User: A proline sits on a loop of this target, a PadR family transcriptional regulator from the TACK group, at a site that also takes in helices and strands. The binder is a nanobody.

Target: MAYERFVRKLTKENLWLYVIRVLKDKPMYGYEVKKAIKERFKFSPSTVTVYAVLYKMSREGLIRKIKSDGDTYYTLTEKGIEEFNKAKLFIDSLRNELFKN

Starting nanobody: QVQLVESGGGLVQAGDSLRVSCAGSGFITDFAYMGWFRQAPGKEREFVASIYGKRIKLYADSVRGRFTISRDNAESMMYLQMNSLKPEDTAVYYCAANEKFTGVMYSESSFAYWGQGTQVTVSS

Backbone model:
């Protein structure tokens, strides 16, 4: 109930975190991003959800599209890394306040 | 010890082509990605092109369609083929590399190793 809702909120409903994390390893095309998230984080967002998130992240300037030899790849931007690092700091602080002492 | 050395620079006329090369010691599969930057007199160094592996290529808008980046790991080489050169392309061209990808293909901070540069001069 509450725990499953919590997990869903932190994974599928914040997929942008996991997209950035896998793109730190290499540039990827959209299906490869979906596959990498499943393999690394053990949850499986739908193809429609992954492409919707990639579109939104591109509009927000967190990632950019690269067209190379007819294929479309995604890579991070400096803004994407900055937003990811803000989220990291927030999560570190939140964990300390919620569970420390 | 990693060393990057550019070659193939020179003086050409507008409209000409030129190929610059980058060689590295221990070079073959140790670099996740490589790139080219350039610096014109009195200007900040700017991104030109980068390549991840052999296939994923990013270009600055000012060179797209005229320049082609490539790698040949068997020869421990990276190349920049520069076609339809303009006087605005006059600069020192630097090759750059990193053993690990950091997520961004175009930022100077994403590259750990740098060459000394090769001069390209395009006369009108």

How do the two meet?

Model: The target's P27 touches the nanobody's Y52 and I56 in CDR2, and F101 and M105 in CDR3. CDR2 also reaches the target's strands, while CDR3 runs along target residues T75 to E78. Numbering is sequential along each chain, not an antibody scheme. All structures and effects here come from computation, not experiment. Each variant is compared with the reference, the best design so far.

User: Does the nanobody swap Y106N tend to improve or spoil binding?

Model: It is predicted to do neither. Y106 rests on the target's T77 and hydrogen-bonds to the backbone of its E78, whereas asparagine only grazes target R64. The ring seems dispensable, but the reference stays.

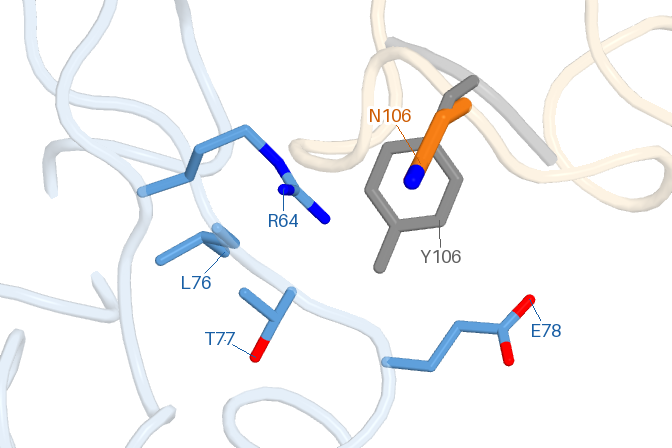
Y106N near target R64, T77 and E78, with the old side chain gray, the new one orange and target residues blue. In every panel, a dashed line is a polar contact in that particular model; the discussion ignores those that don't recur across predictions.

User: Comment on whether Y52L favours or disfavours binding.

Model: It disfavours binding in the model. Leucine still touches the target's K26 and P27, but the nanobody's G103 loses its hydrogen bonds to target T75 and L76. The tyrosine may help seat the neighbouring CDR3, and it is retained.

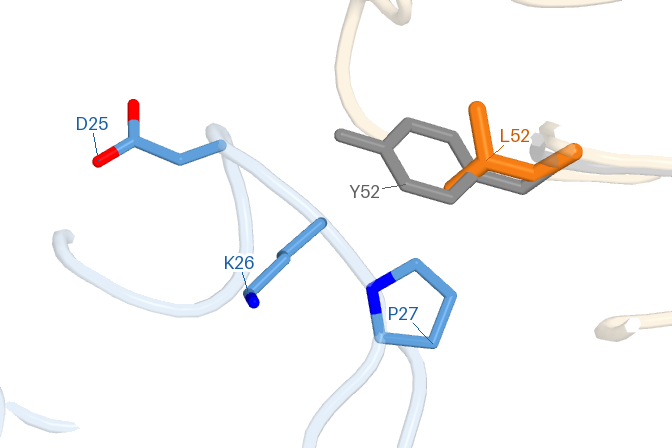
Y52L beside target D25, K26 and P27.

User: Up, down, or flat: binding after G103L?

Model: Far down, by prediction. The glycine's backbone hydrogen-bonds to the target's T75 and L76, and with leucine no reliable pose emerges. There is probably no room for a side chain this close to the target.

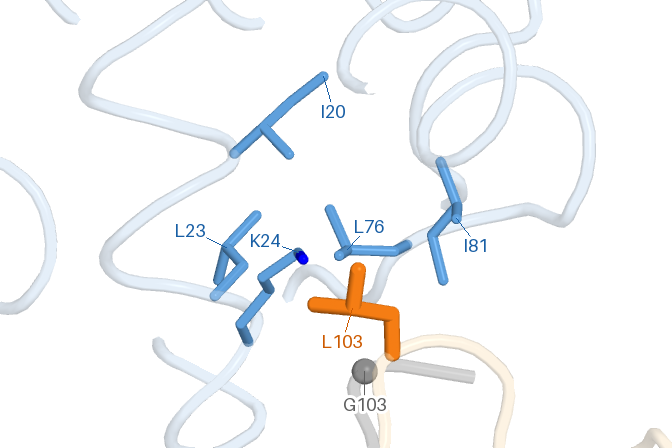
G103L laid onto the earlier design's pose, near target L23, K24, L76 and I81.

User: Does M105Y tend to help or harm binding?

Model: It is predicted to harm it greatly. Tyrosine keeps methionine's contacts with target P27 and T75 and adds I66, while the nanobody's Y106 loses its hydrogen bond. Those changes hardly explain so large a drop, though this mostly nonpolar spot may accommodate a hydroxyl poorly.

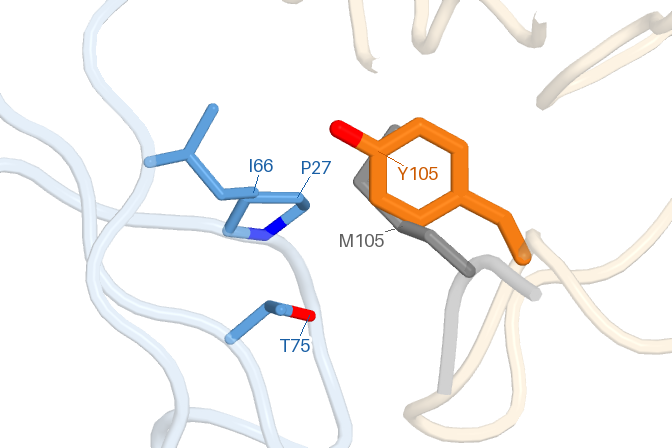
M105Y among target P27, I66 and T75.

User: Does K54N favour or disfavour binding?

Model: Neither, as computed. This CDR2 position makes no lasting target contact as lysine or asparagine, so its charge seems to matter little.

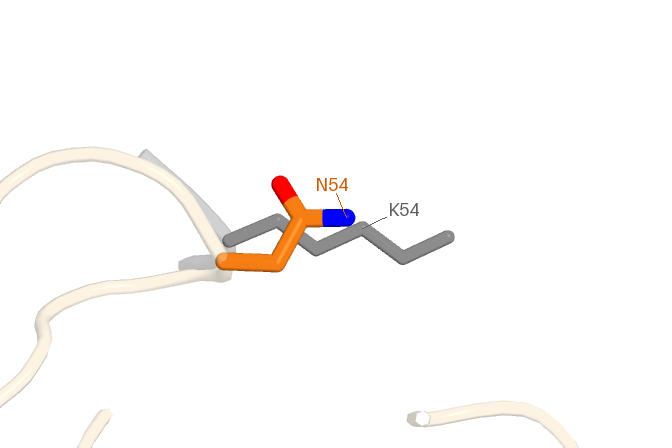
K54N, with no target residue close enough to draw.

User: Up, down, or flat after I56V, F101Y, V104A and Y106R together?

Model: Predicted binding is far down. V56 keeps the contacts with target P27 and Y73, and Y101 adds target K24 and a hydrogen bond to T75. However, alanine only brushes the target's L76, T77 and I81, where valine packs, and R106 brings a positive charge against target R64. Lost packing and repulsion are plausible causes, but no single swap can be blamed.

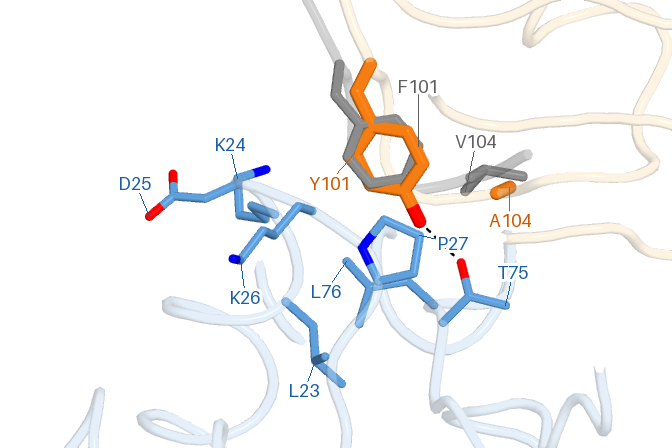
F101Y and V104A near target K24, P27, T75 and L76.

User: Would M105F tend to improve or spoil binding?

Model: It seems to do neither in the model. Phenylalanine touches target P27, I66 and T75, just as tyrosine does, and Y106 again loses its bond to target E78, though it gains one to L76. A ring is evidently tolerated, which points to the hydroxyl as tyrosine's problem. Methionine stays.

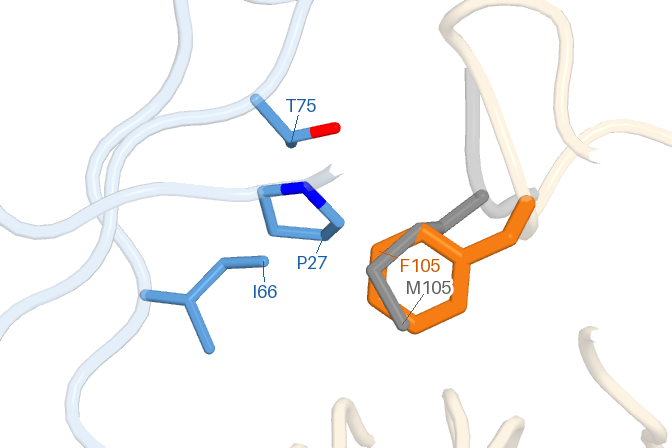
M105F among target P27, I66 and T75.

User: Comment on whether L58D favours or disfavours binding.

Model: It favours predicted binding, and this variant becomes the reference. Leucine lies against the target's R64 and I66; aspartate keeps the I66 contact and forms a salt bridge with R64. Pairing those charges likely outweighs the loss of the hydrogen bond between the nanobody's G103 and target T75. The nanobody's M105 also shifts from target P27 to I66.

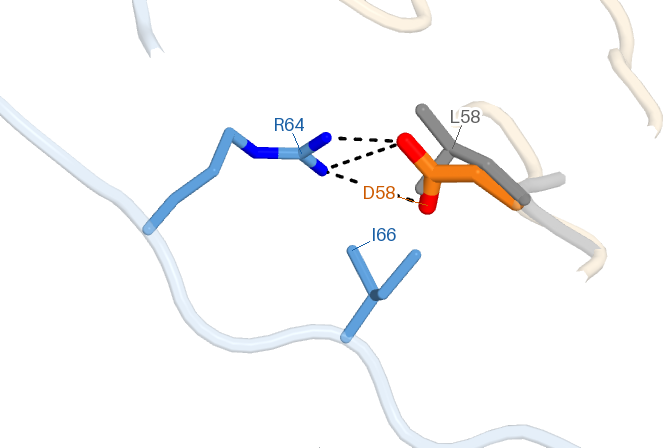
L58D beside target R64 and I66.

User: Up, down, or flat with I56L, T102D, G103V and Y106G?

Model: Sharply down, as modelled. L56 adds a contact with target I66, but positions 102, 103 and 106 all lose steady contact with the target. The backbone bond to target L76 goes, as does the one from the nanobody's S107 to target E78. Replacing G103 is a likely contributor, given the leucine result, though this variant cannot isolate it.

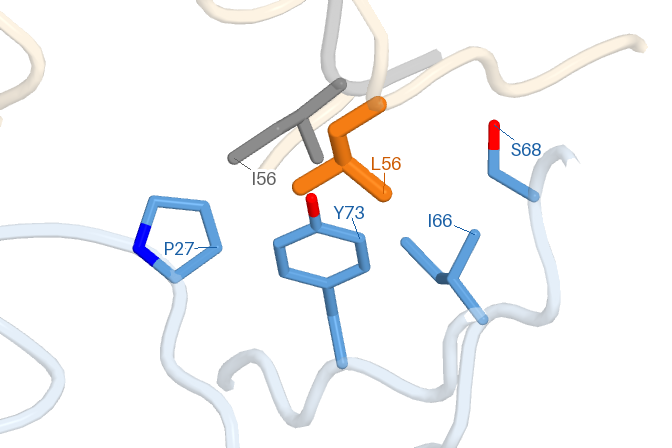
I56L among target P27, I66, S68 and Y73.

User: Does G103K alone tend to improve or spoil binding?

Model: It is expected to spoil it badly. Lysine reaches the target's I81 but gives up the backbone hydrogen bond to L76, and the nanobody's V104 comes off target T77. As with leucine, a side chain here seems to prevent the close approach that glycine allows.

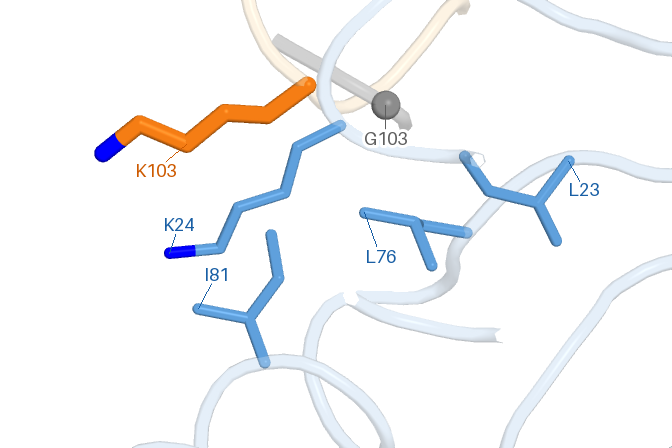
G103K near target L23, K24, L76 and I81.

User: Is binding favoured or disfavoured by Y106D?

Model: Neither, by prediction. In the current reference, tyrosine touches target R64, T77 and E78 and bonds to the E78 backbone. Aspartate trades these for a salt bridge with R64. That arginine already pairs with the nanobody's D58, so a second acid may add little. The swap is not kept.

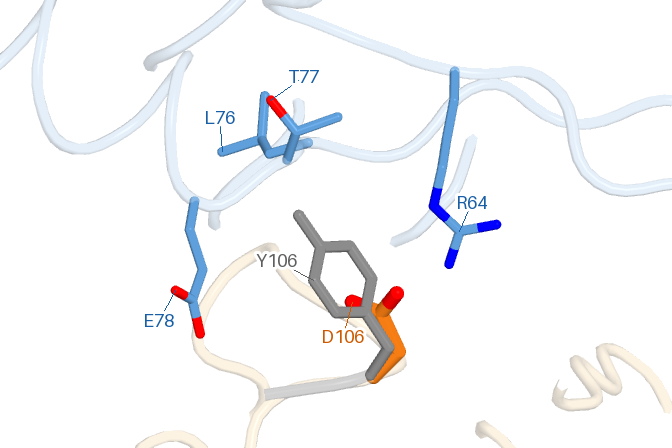
Y106D near target R64, L76, T77 and E78.

User: Up, down, or flat for D58M, G103D, V104L and Y106L combined?

Model: Far down in the prediction, with no trustworthy pose from which to read contacts. The variant removes both the acid that pairs with target R64 and the glycine that bonds to target L76. Either loss could hurt, and the two leucines cannot be judged separately.

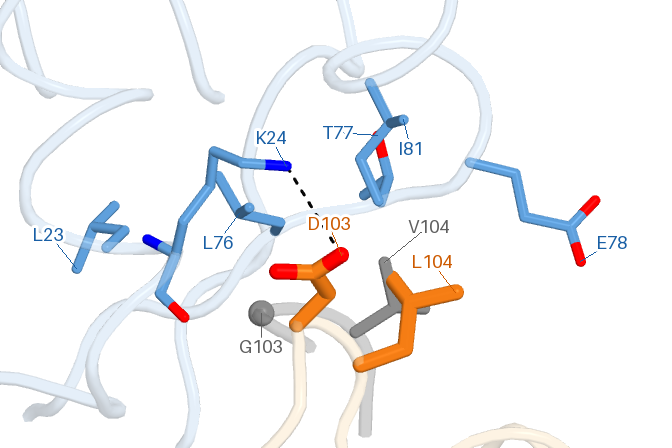
V104L and G103D near target K24, L76, T77 and I81.

User: Do F31P, F101Y, Y106N and S109K together tend to improve or spoil binding?

Model: They are predicted to improve it, and all four enter the reference. Y101 keeps phenylalanine's contacts with target D25, K26 and P27 and extends to K24. N106 gives up tyrosine's contacts and just skims target R64, K109 newly brushes the oppositely charged target E78, and position 31 stays clear of the target. The broader packing at 101 may help, but the credit belongs to the set: F101Y also appears in a much poorer variant, and Y106N alone is neutral in the starting design.

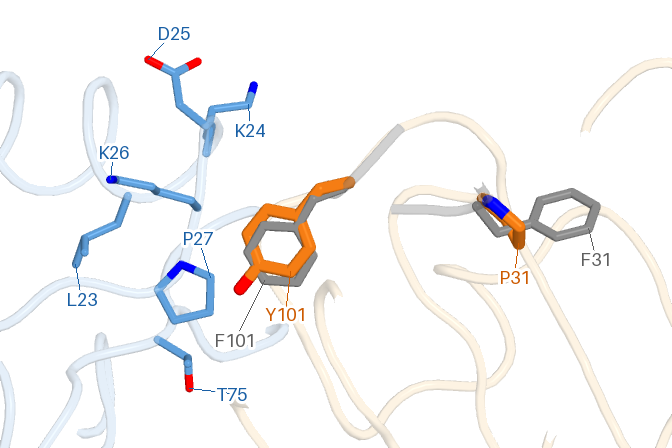
F101Y and F31P, with target K24, D25, K26 and P27.

User: Comment on whether Y33L favours or disfavours binding.

Model: It favours binding as computed, and is carried into the reference. Neither residue at this CDR1 position holds a contact with the target, so contacts do not explain the gain. An effect on how the nearby loops sit is possible.

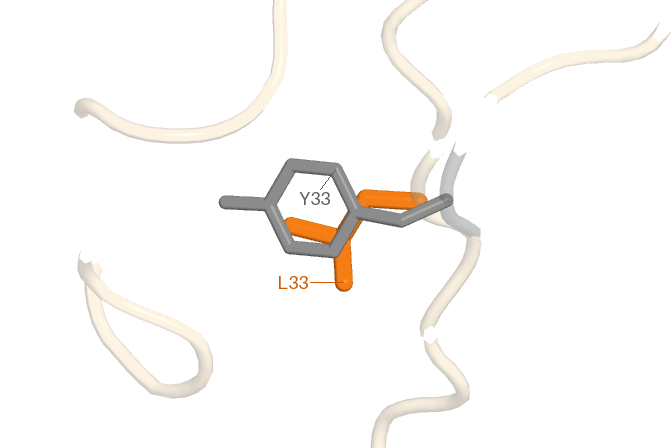
Y33L, with no target residue near enough to show.

User: Up, down, or flat: binding after R55L?

Model: Flat, in the model. The reference's R55 forms a salt bridge with target D71 and a backbone hydrogen bond to target S68. Leucine loses the bridge but keeps the bond, suggesting that this charge pair contributes little. Arginine stays.

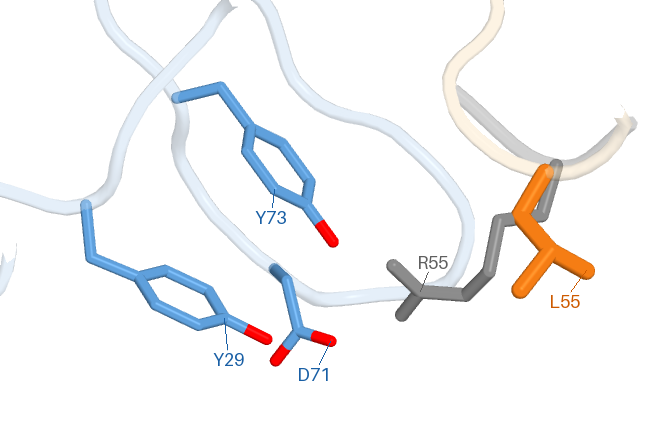
R55L near target Y29, D71 and Y73.

User: Does V104P tend to improve or spoil binding?

Model: It is predicted to spoil it severely. Proline adds target E78 and I81 to valine's contacts with L76 and T77, yet the neighbouring G103 loses its backbone bond to target L76. The rigid ring probably bends the loop out of position, and extra packing does not compensate.

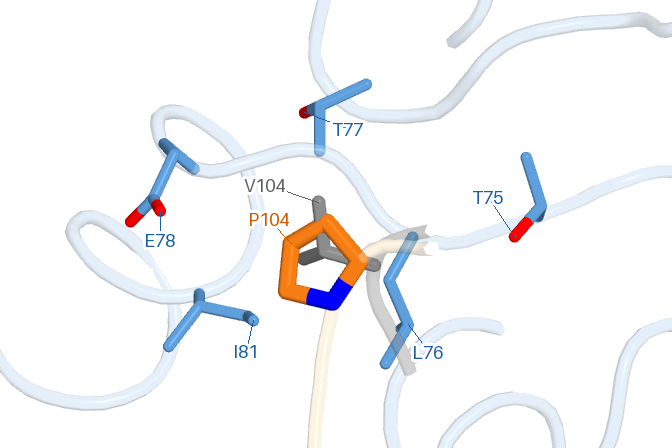
V104P beside target L76, T77, E78 and I81.

User: Which design is best overall?

Model: The one carrying F31P, Y33L, L58D, F101Y, Y106N and S109K. Its predicted binding is far better than the starting design's, and its interface is modelled with confidence.

Final nanobody: QVQLVESGGGLVQAGDSLRVSCAGSGFITDPALMGWFRQAPGKEREFVASIYGKRIKDYADSVRGRFTISRDNAESMMYLQMNSLKPEDTAVYYCAANEKYTGVMNSEKSFAYWGQGTQVTVSS

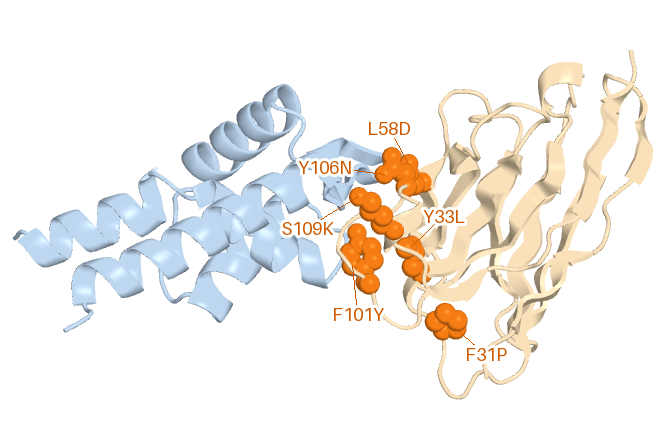
The final complex, with the target pale blue, the nanobody pale orange and side chains that differ from the start as orange spheres.

User: What does this target want from a binder?

Model: The predictions favour glycine at nanobody position 103, with its backbone bonded to target L76, and valine beside it at 104. They favour aspartate at 58 to pair with target R64, and methionine or phenylalanine at 105 against target I66 and T75. Around target P27, the best design places Y52, I56 and an aromatic ring at 101. The backbones of its residues 55 and 57 hold target S68, and its S107 bonds to target E78. Leucine is preferred to tyrosine at 33, away from the interface, while 54, 55 and 106 tolerate the single swaps tried.

The predictions argue against a side chain at 103, proline at 104, tyrosine at 105 and leucine at 52. Above all, they favour keeping CDR3's backbone against target L76, even over adding side-chain contacts.